Substitutions in a minibinder against a ribonuclease P protein

The binder covers a broad surface on the protein component of ribonuclease P from Ignavibacteria. This surface takes in the face of a β-sheet, a neighbouring helix with exposed hydrophobic side chains, and a rim rich in lysine and arginine. The binder, 77 residues long, meets it with two helices, a loop and the start of a third helix.

Target sequence: MLLKTDNKHKRKLKSKKAIEEIFNSGKVVYSPDKKYRAHYLLHSNTDEFGVKFSVAVSKKAGNAVWRNRVKRLIRETNRLCNKELNDCCLQNKVELKIVFATNKINEKNSRKISLTDTQPPIEEILKRIKSGITSS

Starting binder: SEEREELLEESKEILREIYERLMAEARATGDPDVPMNVYITFSIHAWMFLAQEGFIPGFGEGKEDFDFDAFDSFLFQ

All structures and outcomes here are computed, and none is a laboratory measurement. Each step makes substitutions in the reference, the best design so far, and is compared with it. Residues belong to the binder unless marked as the target's.

Step 1 applies E17→D, G62→E and F66→E to the starting design. E17 grazes target K16, while the loop residues G62 and F66 make backbone hydrogen bonds with target F53 and V55, and F66 also rests on target A56. Predicted binding is far weaker. The variant has no reliable pose, so its contacts cannot be read. Losing a flexible glycine and an aromatic ring may upset the loop's pairing with the sheet.

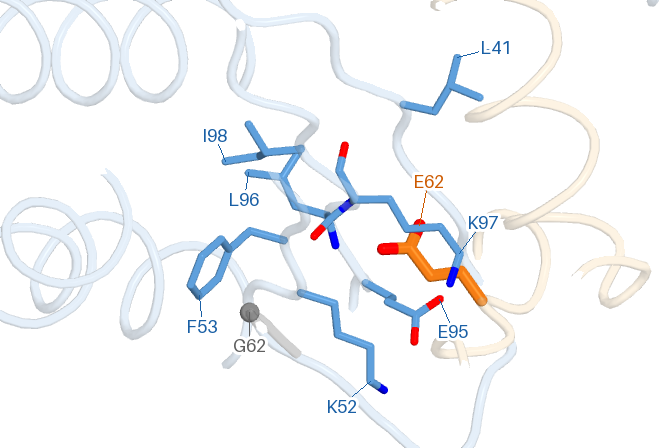
G62→E near target K52 and F53, with the variant laid onto the earlier pose; in close-ups the old side chain is gray, the new one orange and the target's residues blue. Throughout, dashed lines are the polar contacts of just the one model drawn; the discussion ignores those that don't recur across predictions.

Step 2 combines F49→L, E61→R and E64→D. F49 lies against target I19 and I22, E61 brushes target F53, and the backbone of E64 hydrogen-bonds to target S54. The variant is a poorer predicted binder. L49 keeps the same partners, but R61 has none, D64 loses the hydrogen bond, and the first helix loses salt bridges to target R11 and K12. A looser loop could be part of the cause.

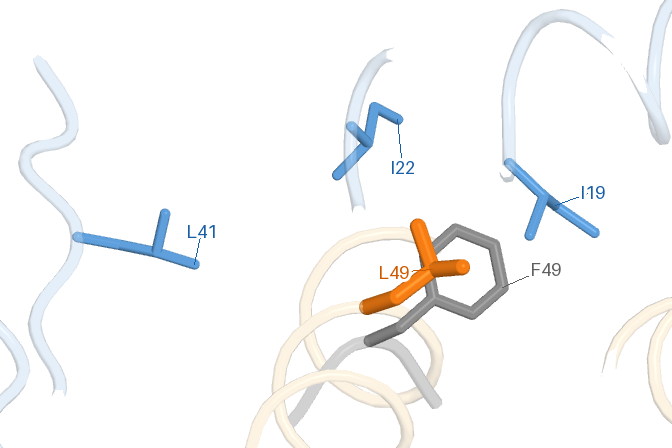
F49→L beside target I19, I22 and L41.

Step 3 brings E13→I, E17→M and F59→R. E13 forms a salt bridge with target K12, E17 skims target K16, and F59 lies across target K52, F53, S54, K97 and V99. This design comes out far behind in the prediction. I13 and M17 make no lasting contact, and R59 only just reaches target K97. Arginine probably suits this site badly, since it replaces a well-packed ring with a positive charge among lysines.

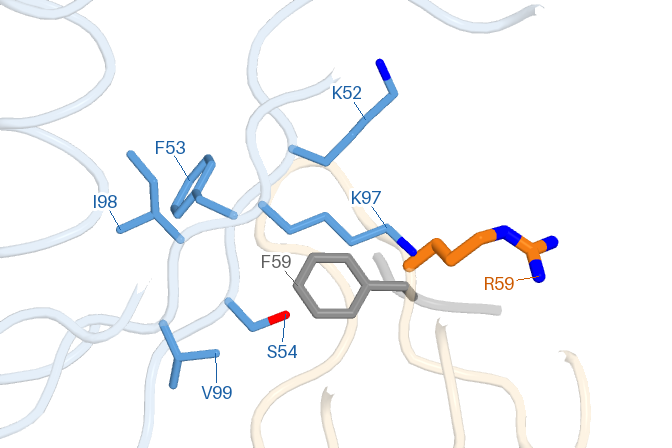
F59→R by target K52, F53, S54, K97 and V99.

Step 4 tries L22→F, G60→K and E61→R. L22 has no stable contact with the target, and G60 and E61 only graze target F53. Predicted binding is weaker. F22 does reach target F23, but neither K60 nor R61 finds a partner. Extra positive charge facing a basic target may outweigh the new packing.

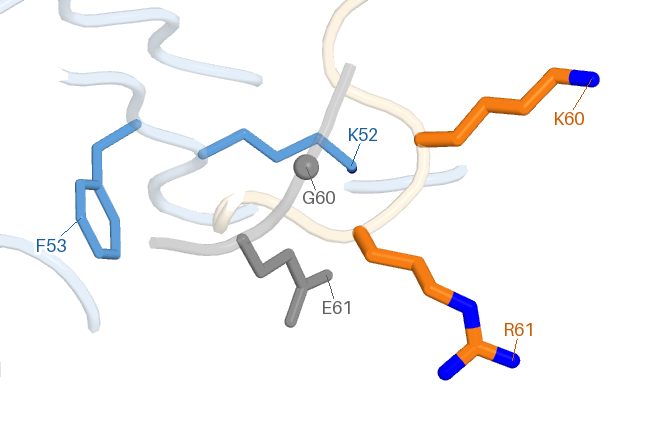
G60→K and E61→R near target K52 and F53.

Step 5 pairs E61→R with K63→V, at loop positions that lightly touch target F53 and R75, respectively. The pair comes out behind in the prediction. R61 again makes no steady contact, V63 brushes both of those residues, and Q52 leaves target H43. Every variant carrying R61 has fallen behind, which casts suspicion on it, although it has never been tried alone.

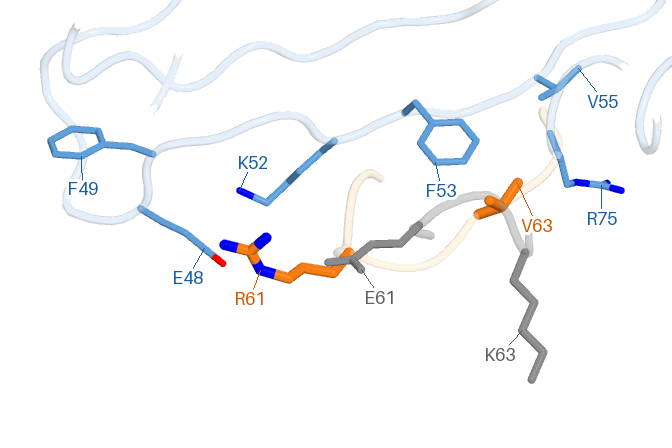
E61→R and K63→V near target E48, K52, F53 and R75.

Step 6 makes a single substitution, M36→E, in the second helix, where methionine scarcely reaches target K60. The result is a better predicted binder and becomes the reference. E36 packs against target K60, forms a salt bridge with it and hydrogen-bonds to target S58, while I44 gains contact with target A56. The likely reason is that a carboxylate complements both a lysine and a hydroxyl, which methionine cannot do.

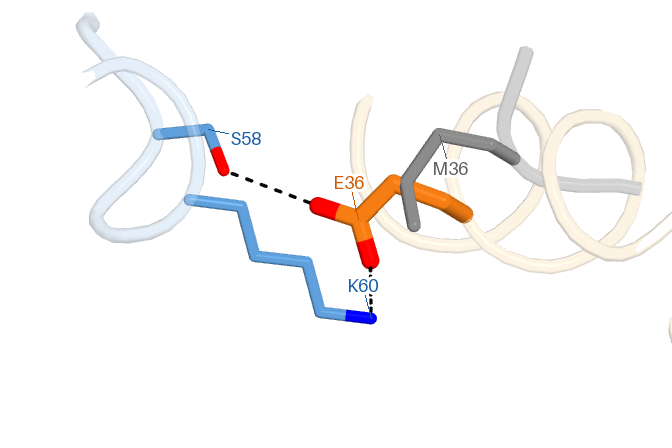
M36→E beside target S58 and K60.

Step 7 introduces I18→V and E36→F. I18 sits against target I19, E20 and F23, and E36 holds its polar bonds to target S58 and K60. The prediction puts this variant behind. The shorter V18 hardly reaches target F23, and F36 still covers target S58 and K60 but without the hydrogen bond or salt bridge. Either loss could account for the result.

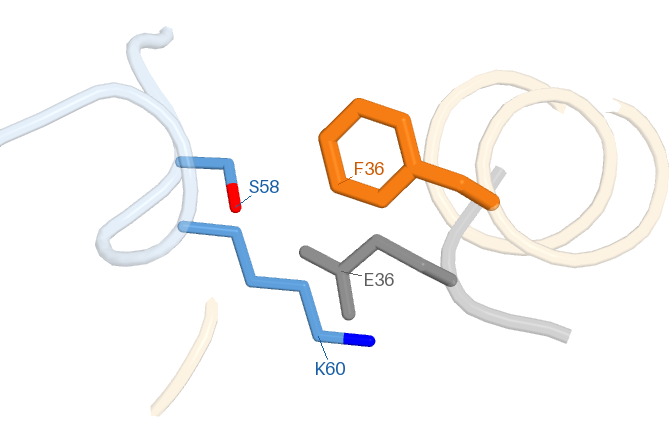
E36→F beside target S58 and K60.

Step 8 changes the second helix with T41→N, W47→F and M48→L. T41 touches target H39, W47 covers target S54 and V99, and M48 lies on target H39, Y40, L41 and V99. Predicted binding is stronger, and all three substitutions enter the reference. N41 hydrogen-bonds to target R37 in place of N37, F47 stays on target V99, and L48 adds target K97 to the methionine's partners. A51 and Q52 also settle onto target K97 and L41. More compact side chains may let the helix sit better on the sheet, but the credit cannot be divided.

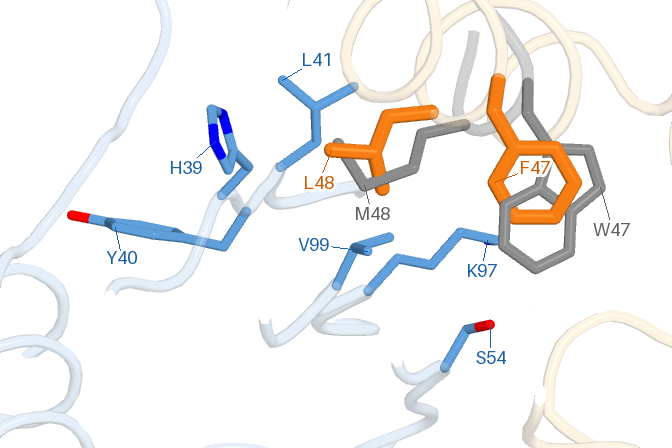
W47→F and M48→L over target H39, Y40, L41, S54, K97 and V99.

Step 9 tests F42→K and F59→K. F42 packs against target F23, and F59 occupies its site between target K52 and V99. The variant is a far poorer predicted binder. No dependable pose emerges. As in step 3, a ring gives way to a positive charge at position 59, which plausibly costs packing and adds repulsion, and the same may apply at 42.

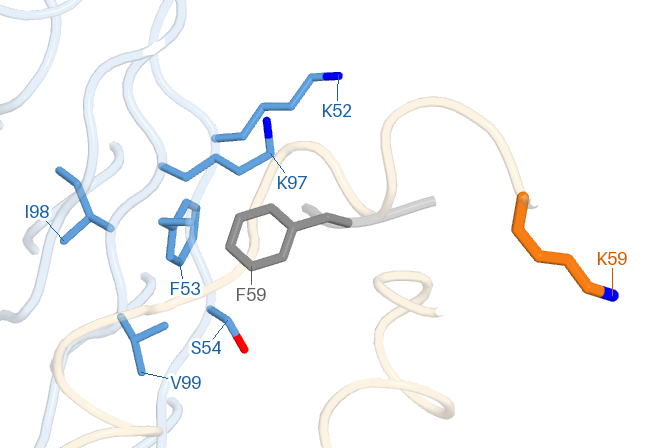
F59→K by target K52, F53, S54, K97 and V99, with the variant laid onto the earlier pose.

Step 10 makes F42→Y, L48→I and Q52→E. F42 meets target F23, L48 spans the sheet from target H39 to K97, and Q52 rests on target L41. Predicted binding is much weaker. Y42 keeps its partner, while I48 loses target Y40 and K97. E52 gains a hydrogen bond to target H43 and a salt bridge with target K97, but sits close to the like charge of target E95. That repulsion, the branching of isoleucine or the added hydroxyl of tyrosine could each contribute.

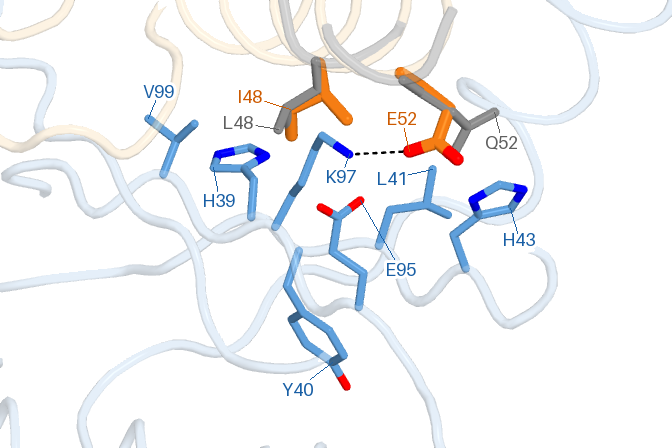
L48→I and Q52→E among target H39, Y40, L41, H43, E95, K97 and V99.

Step 11 is I40→M alone, at a position that in the reference packs against target S58. It comes out behind in the prediction. M40 touches the same serine, so the contacts leave the difference unexplained.

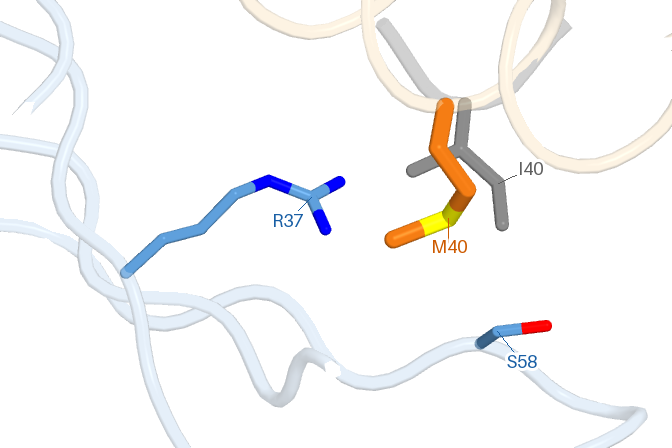
I40→M near target R37 and S58.

Step 12 is F66→H. The ring of F66 lies on target A56, and its backbone bonds to target S54 and V55. This one substitution gives a far poorer predicted binder. H66 barely reaches target S54, the backbone bonds are gone, and I18, L48 and E64 lose some packing too. The hydrophobic ring appears to hold the backbone in position, so a side-chain change can cost bonds that the side chain does not itself make.

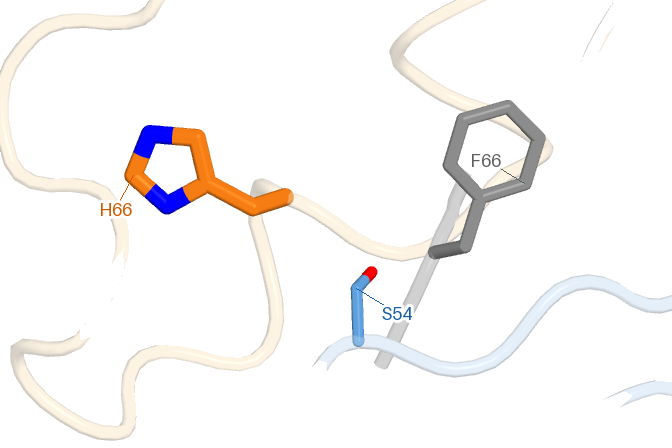
F66→H near target S54, with the old binder laid onto the new pose.

Step 13 is L15→Y, where the leucine sits against target I19 and F23. Predicted binding is weaker. Y15 keeps both partners, but I14 loses target K12 and I40 loses target S58. The bulkier ring may shift the helices slightly without gaining a partner of its own.

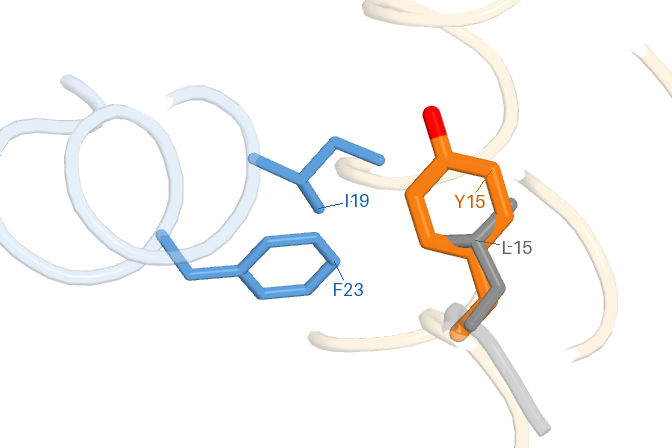
L15→Y against target I19 and F23.

Step 14 joins F42→R with I44→H. F42 contacts target F23, and I44 nestles among target H39, A56 and V99. The design falls far behind in the prediction. Its pose is too uncertain to interpret, but both substitutions put polar groups where hydrophobic ones had packed, which is a likely cause.

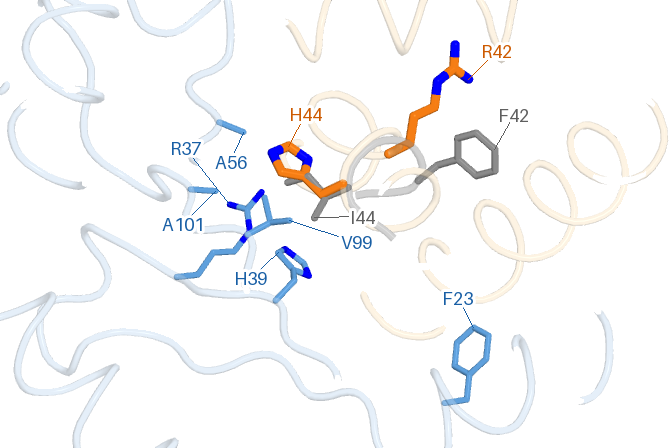
F42→R and I44→H among target F23, R37, H39, A56, V99 and A101.

Step 15 combines E10→P with F66→H. E10 forms a salt bridge with target R11, and F66 lies along target S54, V55 and A56. Predicted binding is far weaker. P10 loses the salt bridge, and H66 only grazes target S54 and V55. Proline tends to disrupt helices, but step 12 shows that the histidine alone is enough for a large drop.

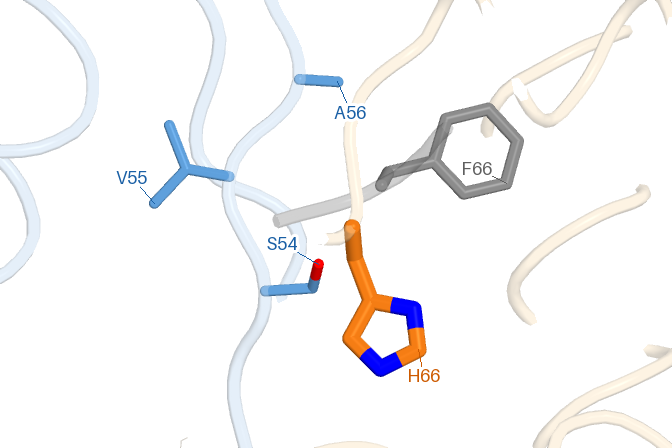
F66→H beside target S54, V55 and A56.

Step 16 takes E64→D by itself. In the reference, E64 packs on target F53 and R75, bonds through its backbone to target S54 and V55, and forms a salt bridge with target R79. The variant is a poorer predicted binder. D64 keeps no steady contact. The charge is unchanged, so glutamate's length or backbone preference probably matters, and this substitution may also have contributed in step 2.

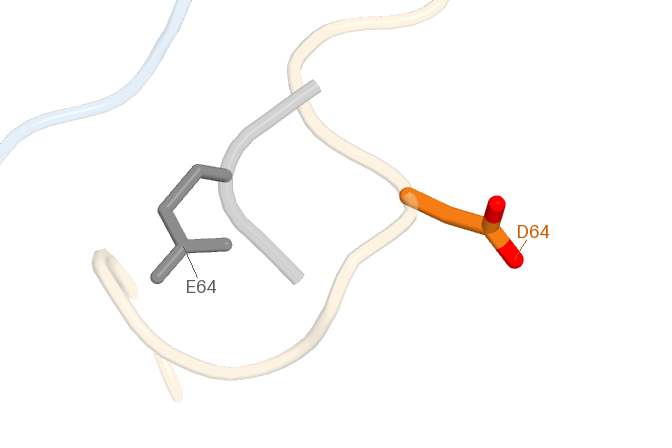
E64→D, with the old binder laid onto the new pose and no target residue close enough to be drawn.

Step 17 makes E10→L, I14→H and A51→Y. E10 pairs with target R11, I14 lies along target K12, S15, K16 and I19, and A51 touches target K97. The combination comes out behind in the prediction. L10 packs on target K8 and K12, H14 retains only target K16 and I19, and Y51 adds a hydrogen bond to target E95. The salt bridges of E10 and E13 both disappear, which may cost more than the new contacts return.

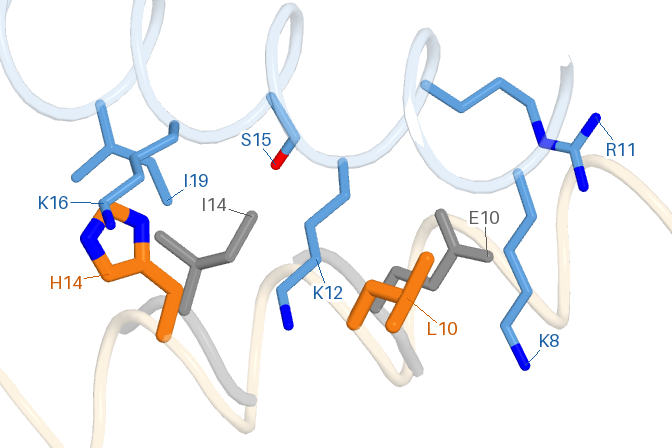
E10→L and I14→H along target K8, R11, K12, S15, K16 and I19.

Step 18 applies N41→T, restoring the original residue, together with H45→L. N41 hydrogen-bonds to target R37, while H45 packs among target I22, F23 and H39 and hydrogen-bonds to the last of these. Predicted binding is stronger, and both substitutions are kept. T41 maintains the bond to target R37, N37 regains its own, and L22 reaches target F23. L45 has the same neighbours as the histidine, without the hydrogen bond. Leucine may suit this largely hydrophobic spot better, though the two effects cannot be separated.

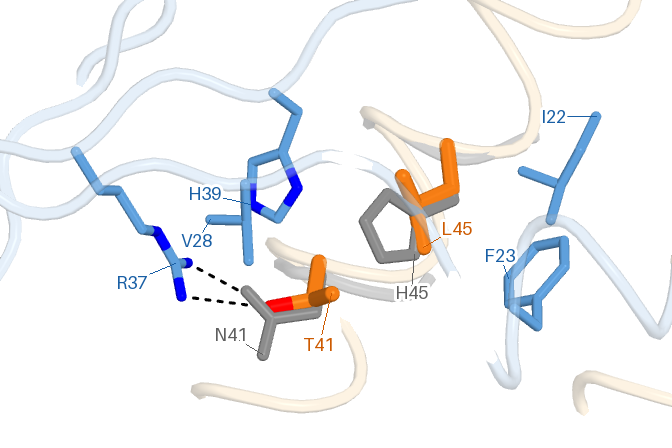
N41→T and H45→L near target I22, F23, R37 and H39.

The design from step 18 is the best overall. It differs from the start by M36→E, H45→L, W47→F and M48→L, and is a far better predicted binder with a confidently modelled interface.

Final binder: SEEREELLEESKEILREIYERLMAEARATGDPDVPENVYITFSILAFLFLAQEGFIPGFGEGKEDFDFDAFDSFLFQ

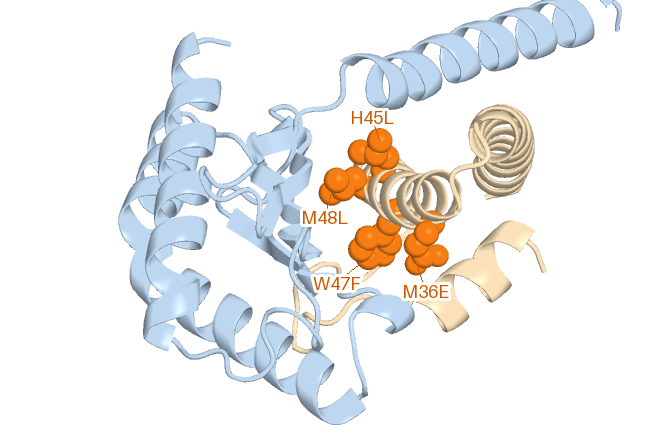
The final complex, with the target pale blue, the binder pale orange and the side chains that differ from the start as orange spheres.

The predictions favor a hydrophobic centre on this target. I14, L15, I18, F42, L45 and F49 cover the helical patch around target I19, I22 and F23, while I44, F47 and L48 lie on the sheet around target H39 and V99. In the loop, they favor phenylalanine at 66, where it seems to support backbone pairing with target V55, and also at 59, though that position changed only alongside others.

Around this centre, the predictions favor acidic side chains that reach the basic rim. Glutamate at 36, facing target S58 and K60, and at 64, where aspartate does worse, have the clearest support. E10 and E13 pair with target R11 and K12, and N37 and T41 offer hydrogen bonds to target R37. The changes to avoid are added positive charge in the loop, polar groups at 42, 44 or 66, extra bulk at 15, methionine at 40 and, less certainly, an acid close to target E95.